# Minibinder substitutions against Austropuccinia psidii ribonuclease H

The target is ribonuclease H from Austropuccinia psidii MF-1.

Target sequence: MQHTIPPWADPLPAPRNLSTPKEEAEKIIKTQLQEELNNNSLIMFTDGSLMEGSKAGATVYAPHTHLTLKIHLGQGKTITNYETELTALWFAATTAQAKLNPTQTEWSGLAIFSDSQAALKAICRPTAKSKAQHLCLKIYKTLTALRERRTLTLYWCPGHSNVPENEKVDILAKQAADNHPTSIQDTLPQSLSRLYQTTKKRL

Starting binder: LKAKLIREVRKMYLDLSKFMRNELKNMSEKDLLQTRVALFMAVGFSEEEAKKLAAEIAARRAANGGDDEAEEKELEAEEAAEEQ

In silico complex, binder last:
Amino acid sequence: MQHTIPPWADPLPAPRNLSTPKEEAEKIIKTQLQEELNNNSLIMFTDGSLMEGSKAGATVYAPHTHLTLKIHLGQGKTITNYETELTALWFAATTAQAKLNPTQTEWSGLAIFSDSQAALKAICRPTAKSKAQHLCLKIYKTLTALRERRTLTLYWCPGHSNVPENEKVDILAKQAADNHPTSIQDTLPQSLSRLYQTTKKRL
Amino acid sequence: LKAKLIREVRKMYLDLSKFMRNELKNMSEKDLLQTRVALFMAVGFSEEEAKKLAAEIAARRAANGGDDEAEEKELEAEEAAEEQ
Repeated sequence: MQHTIPPWADPLPAPRNLSTPKEEAEKIIKTQLQEELNNNSLIMFTDGSLMEGSKAGATVYAPHTHLTLKIHLGQGKTITNYETELTALWFAATTAQAKLNPTQTEWSGLAIFSDSQAALKAICRPTAKSKAQHLCLKIYKTLTALRERRTLTLYWCPGHSNVPENEKVDILAKQAADNHPTSIQDTLPQSLSRLYQTTKKRL
Repeated sequence: LKAKLIREVRKMYLDLSKFMRNELKNMSEKDLLQTRVALFMAVGFSEEEAKKLAAEIAARRAANGGDDEAEEKELEAEEAAEEQ
């Protein structure tokens, strides 16, 4: 009887900021980022992109580790924007697993930001009705294992909310969809990357 | 330490390759190779080192027929030897 029910009983913690108005996001997320830094967290921003012509990309950006993962996902006619967002979250989870498994424990926590409420909710409680269920379950299992040793917090960051890290990951995801090569700009620290973007826009 | 990190990246690549081949059938072998470079850079290798490691692994795969199962077995053997 109980074998017909999924064996997983404990969802991941609900994503924070789901009710945050866009106009308040900059202030709230800046505070949350400072709190995560004070907690010695690995902070990762994720984004997916689906552009005209079904060009798809996914990106992970960790501003304090010189980490940028920028992956072109092809021009698959069946891929949705939701699936690009899930793929970016999967990259973040697997990258965190690799970084948190060294013999040294550098990080006390893990903070993952996404602008997709649907993807964040799906990985917290994968169901039989979830699209791309196999990927959601894979992400859920990875993050559940990491949470055994580290705090885990998932954050929704509204798109276009004047959060520099989210603006960078959005640009990188669009570049990944266009199959742009990796550049030195992708690896710069947050402060240098922000300055570089500002200078480039004025030219 | 370095060998362990390289093995973890190779495991991530194999998992990503399985997902991408099953879900995103339009990707070229060149794009998949570029994915391996990106994963090495993600864990802290320089672009130059990441390209070198990716090329070495691609050459090893070519010598073994490009079989994901063979690479998985190779990683398992390396992991077991390190635990001694």

All structures and binding outcomes here are computed, and none has been checked by experiment.

## D15E, L39I, V43M, A70E

The predicted effect of D15E, L39I, V43M and A70E on binding is strongly negative. In the starting design, the first template, D15 rests against target W90 and K138, and V43 against target A98. L39 grazes the target and A70 has no stable contact. The mutant cannot be placed reliably, leaving the cause open.

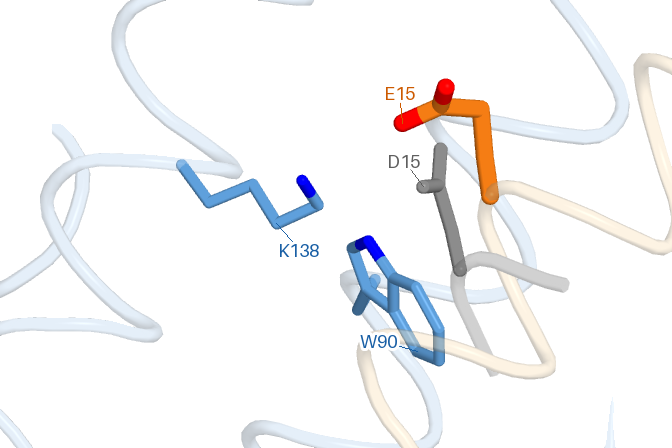
D15E beside target W90 and K138, with the old side chain gray, the new one orange and target residues blue. Dashes in these pictures mark polar contacts in a single prediction; a bond that most other predictions lack is treated as absent in the text.

## E23A, T35K

Introducing E23A and T35K lowers predicted affinity. E23 only brushes target T78, while T35 lies against target I71. A charged lysine may suit that hydrophobic neighbor poorly, but there is no dependable pose to check.

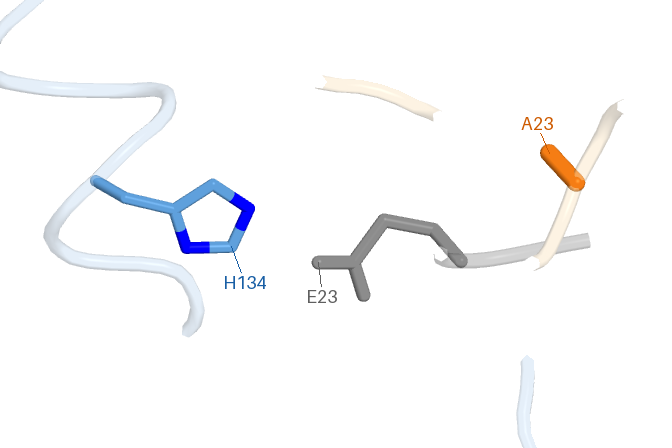
E23A with target H134.

## D15S, L16N

The D15S, L16N mutant is predicted to bind much worse. Both original residues lean on target W90. Shortening one and making the other polar probably removes cover from this large ring, though the new pose is uncertain.

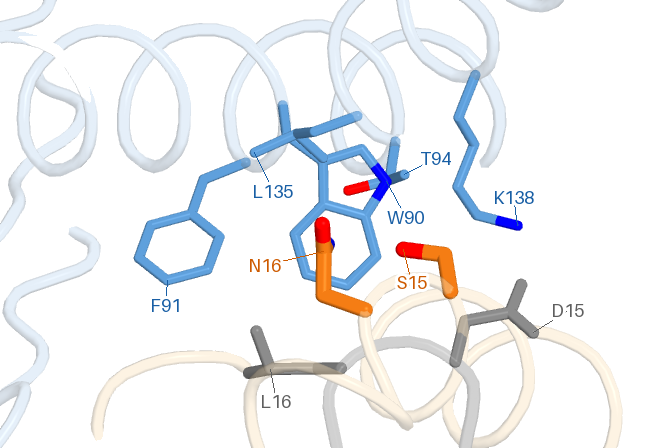
D15S and L16N with target W90, F91 and K138.

## D15L, L16N, E23I, T35L

With D15L, L16N, E23I and T35L, the binder underperforms the template in the prediction. It again alters two contacts with target W90, and also the one with target I71. No clear pose emerges, and the added hydrophobic residues do not rescue an L16N mutant.

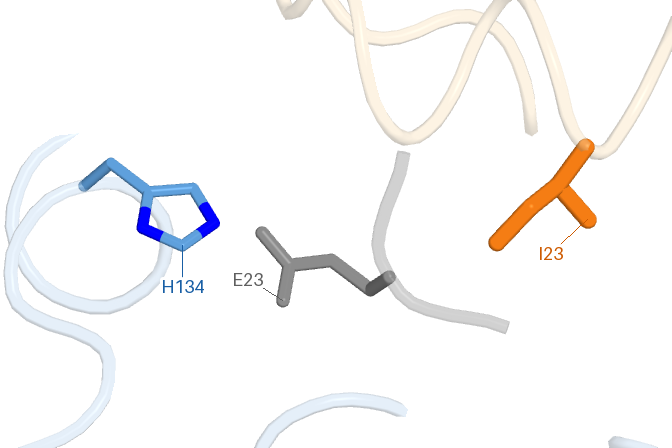
E23I with target H134.

## E23S, A38T

The modelled effect of E23S and A38T is positive. A38 hardly reaches the target, whereas the larger, branched threonine settles against target L69 and I71, plausibly filling a gap. S23 makes no lasting contact. Binder L24 gains target E83, while binder M27 loses target H72. This mutant becomes the template.

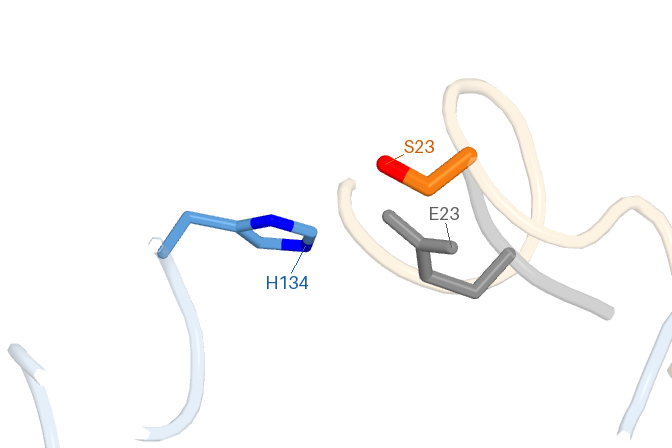
E23S with target H134.

## L16H, L39A

Introducing L16H and L39A sharply reduces predicted affinity. In the template, L16 meets target W90 and F91, and L39 meets target I71 and F91. A polar ring and a lone methyl group probably cover this hydrophobic patch poorly, and the mutant has no reliable pose.

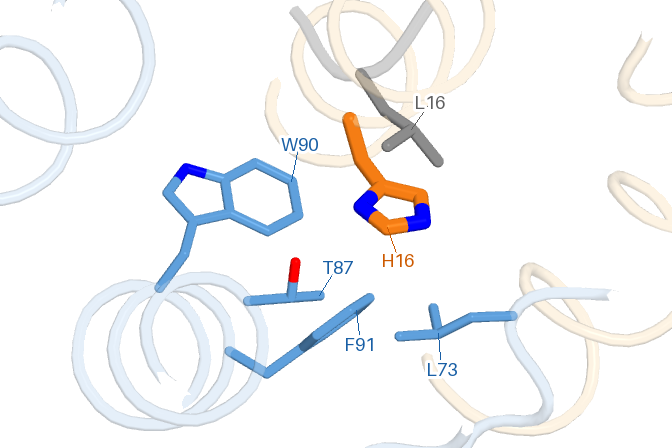
L16H with target L73, T87, W90 and F91.

## A42M, V43M

The A42M, V43M mutant is predicted to bind better. A42 reaches only target L69, while the long, flexible methionine adds target F91, T94 and T95. Position 43 moves from grazing target A98 and K99 to resting on T94. The binder shifts, bringing its M12 onto target W90 and F91, while its L24 and M27 lose contacts. Fuller hydrophobic packing likely explains the gain, and both substitutions are kept.

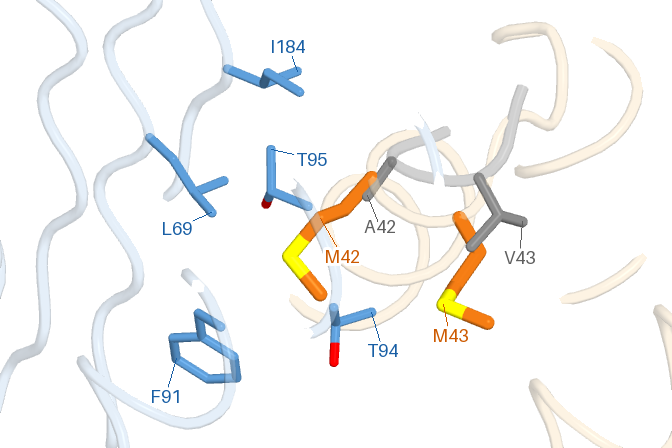
A42M and V43M with target L69, F91, T94 and T95.

## F19I, M27Y

With F19I and M27Y, the binder is predicted to outperform the template. F19 lies against target E83, A132 and L135, whereas the smaller isoleucine sits on target W90. Y27 hydrogen-bonds to target H72 and packs against it and H180. The pose shifts, and binder R21 gains a salt bridge to target E83 and a hydrogen bond to the target's T78 backbone. These gains appear to outweigh lost packing at binder L16, M20 and S23. This is the new template.

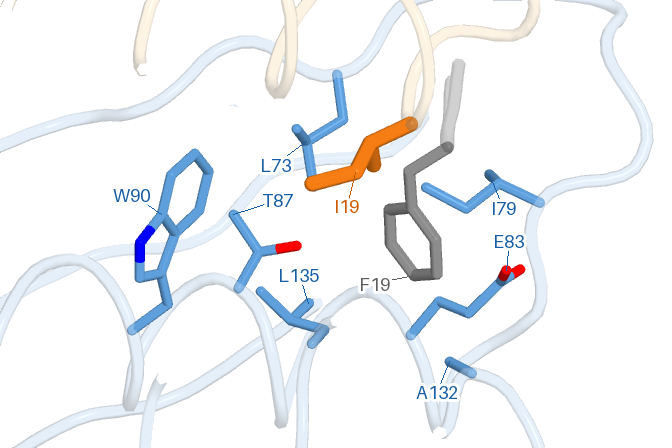
F19I with target E83, W90, A132 and L135.

## M12I, D15P, L16N, D31E

The computed effect of M12I, D15P, L16N and D31E is strongly negative. M12 spans target W90, F91 and T94, D15 forms a salt bridge with target K138, and D31 touches target P181. Proline removes the charge and may distort the binder's first helix, but without a trustworthy pose no single cause stands out.

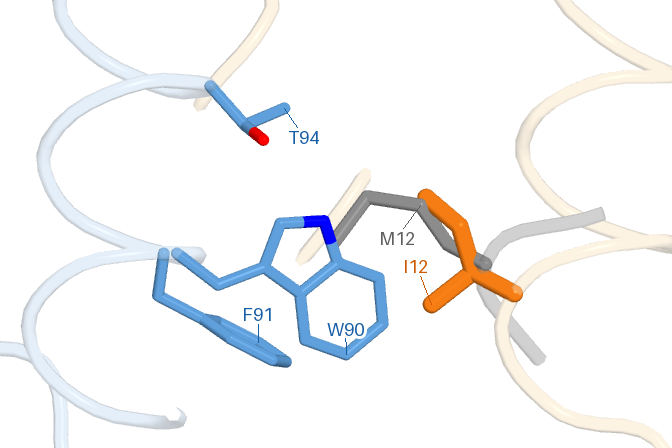
M12I with target W90, F91 and T94.

## M12F, L16R, R21K, T38Y

Introducing M12F, L16R, R21K and T38Y greatly lowers predicted affinity. In the template, T38 hydrogen-bonds to the target's T182 backbone and fits against target S183 and I184, where tyrosine may be too bulky. The other substitutions alter the hydrophobic face and the partner of target E83. The mutant's placement is unresolved.

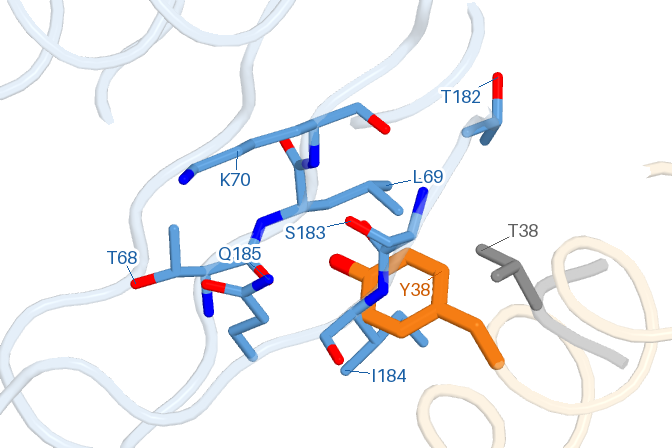
T38Y with target T182, S183 and I184.

## Y27M, M41L

The Y27M, M41L mutant is predicted to bind far worse. Methionine at 27 only skims target H72 and G74, losing the hydrogen bond and ring packing. The binder moves, its I19 leaves target W90, and its R21 loses both polar links. Position 41 still meets target I184, so Y27M is the likelier cause.

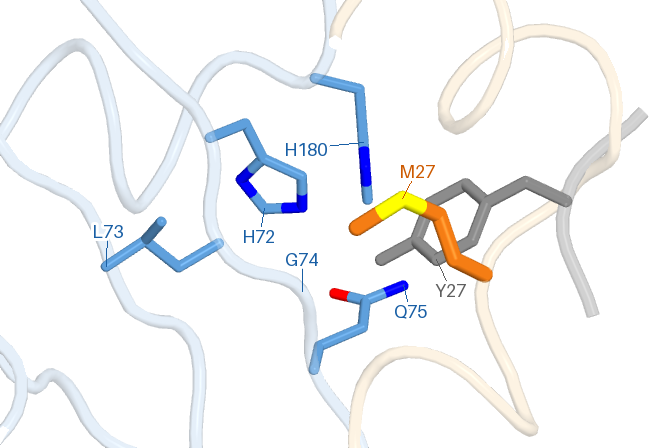
Y27M with target H72, G74 and H180.

## Y27M, T38A

With Y27M and T38A, the binder falls far below the template in the prediction. M27 rests on target G74 instead of H72, and alanine cannot make threonine's side-chain hydrogen bond to target T182. Binder I19 and R21 lose the same contacts as before, suggesting that the ring at 27 helps hold the pose.

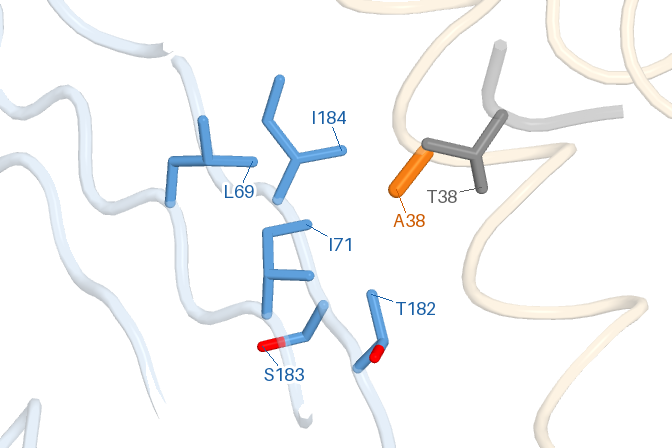
T38A with target I71, T182, S183 and I184.

## D15I, M42V

The predicted effect of D15I and M42V is strongly negative. I15 gives up target W90 and the salt bridge to K138. The shorter V42 meets target T87 in place of L69, F91 and T94. The binder shifts and its Y27 leaves target H72, so the losses extend beyond the substituted sites.

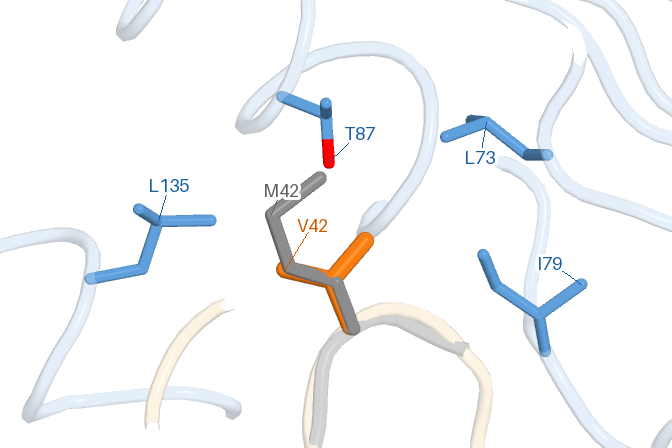
M42V with target L73, I79, T87 and L135.

## M12N, R21Y

Introducing M12N and R21Y cuts predicted affinity steeply. N12 keeps target W90 and hydrogen-bonds to target K138, but abandons F91 and T94. Neutral Y21 holds neither target E83 nor T78, and binder Y27 loses its packing as the pose moves. The new hydrogen bond apparently cannot compensate.

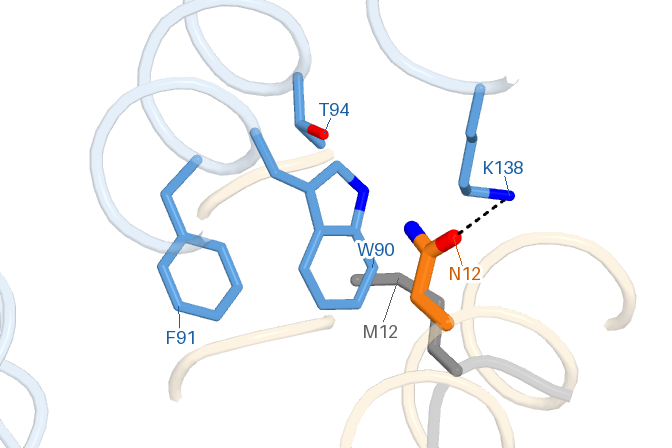
M12N with target W90, F91, T94 and K138.

## M12V, R21K, Y27M, T35R

The M12V, R21K, Y27M, T35R mutant is predicted to bind much worse, and has no settled pose. It changes the residues holding target F91, E83 and H72 together, along with the peripheral T35. Lysine keeps the charge at 21 but offers fewer hydrogen-bond donors, though its own effect cannot be separated.

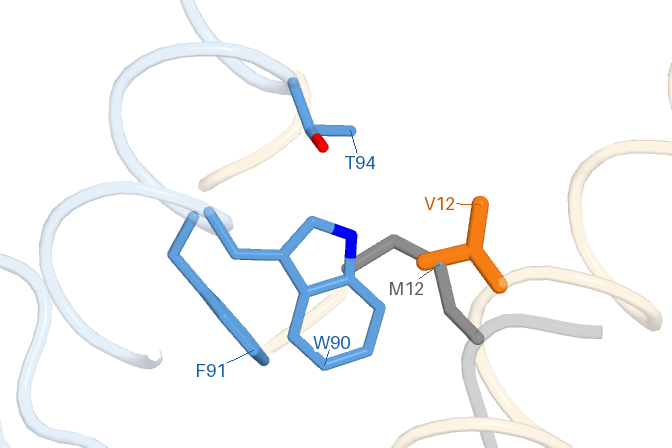
M12V with target W90, F91 and T94.

## I19V, D31E, L39F, M43E

With I19V, D31E, L39F and M43E, the binder is predicted to underperform the template by a wide margin. The shorter V19 loses target W90, and E31 loses target P181. F39 adds target I71 to its F91 contact, while E43 brings a charge near target T94 and A98. The pose shifts and binder T38 loses target S183, so the extra aromatic packing seems insufficient.

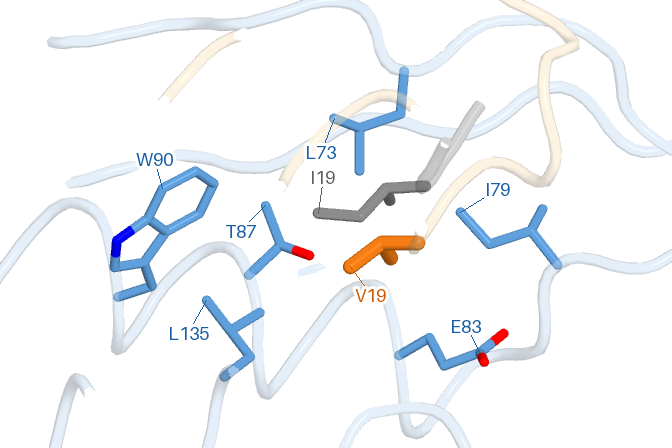
I19V with target E83, T87, W90 and L135.

## L32K, L39I, M41L, G66D

The computed effect of L32K, L39I, M41L and G66D is positive. Positions 32 and 66 have no stable target contact before or after, I39 loosens on target F91, and L41 keeps target I184. Binder L16 gains target F91, while binder D31 loses target P181. These contacts do not clearly explain the improvement. All four carry forward, and the tolerance of M41L supports blaming Y27M earlier.

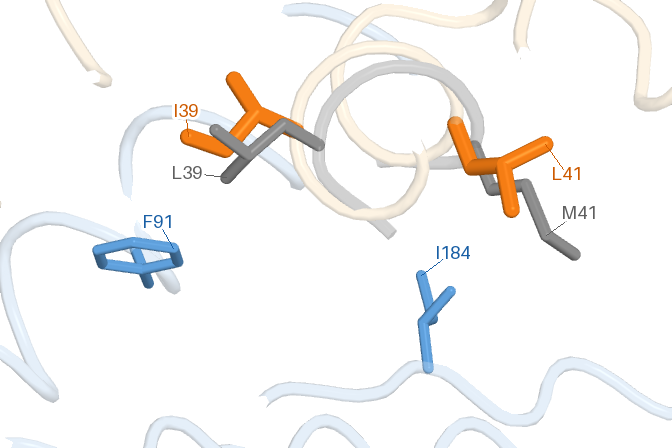
M41L and L39I with target F91 and I184.

## Y27F, L41V

Introducing Y27F and L41V leaves predicted affinity about unchanged. F27 loses the hydrogen bond to target H72 but still packs against it, and V41 keeps target I184. Binder Q34 gains a hydrogen bond to the target's T182 backbone, while binder R21 loses one to target T78. The ring at 27 seems to matter more than its hydroxyl. The template stays.

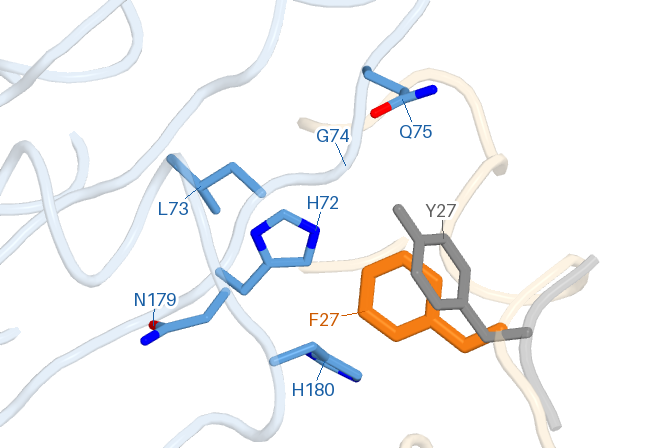
Y27F with target H72, G74 and H180.

## Final design

The best design is the L32K, L39I, M41L, G66D mutant, which also carries F19I, E23S, M27Y, A38T, A42M and V43M. It has a confidently modelled interface and is predicted to bind far better than the start.

Final binder: LKAKLIREVRKMYLDLSKIMRNSLKNYSEKDKLQTRVTIFLMMGFSEEEAKKLAAEIAARRAANGDDDEAEEKELEAEEAAEEQ

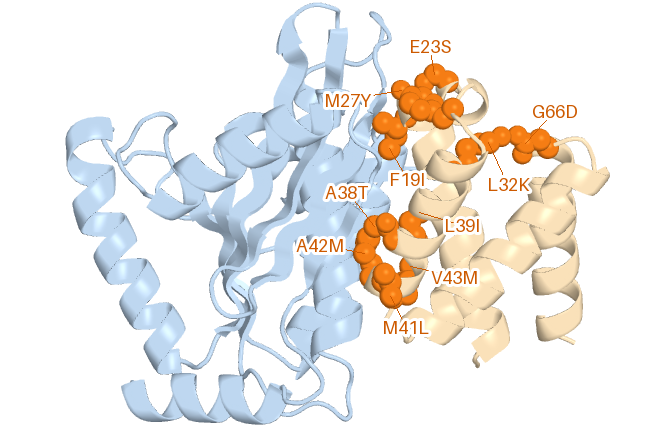
The final complex, with the target pale blue, the binder pale orange and side chains that differ from the start as orange spheres.

## What the target wants

The predictions favor hydrophobic cover over target W90, F91 and T94 and the neighboring L69, I71, L73 and L135. Binder M12, L16, I19, M20, M42 and M43 supply it, with methionine's reach apparently useful at 12 and 42.

Around this patch, they favor binder D15 pairing with target K138, binder R21 holding target E83 and T78, and an aromatic ring at 27 against target H72. A small hydroxyl-bearing residue at 38 suits the target's T182 backbone, while position 41 accepts several aliphatic side chains against target I184.

The models disfavor polar or charged residues at binder 12 and 16, shorter ones at 19 and 42, methionine at 27, alanine or tyrosine at 38, and loss of either salt bridge. Every mutant combines substitutions, so these preferences for single positions remain inferences.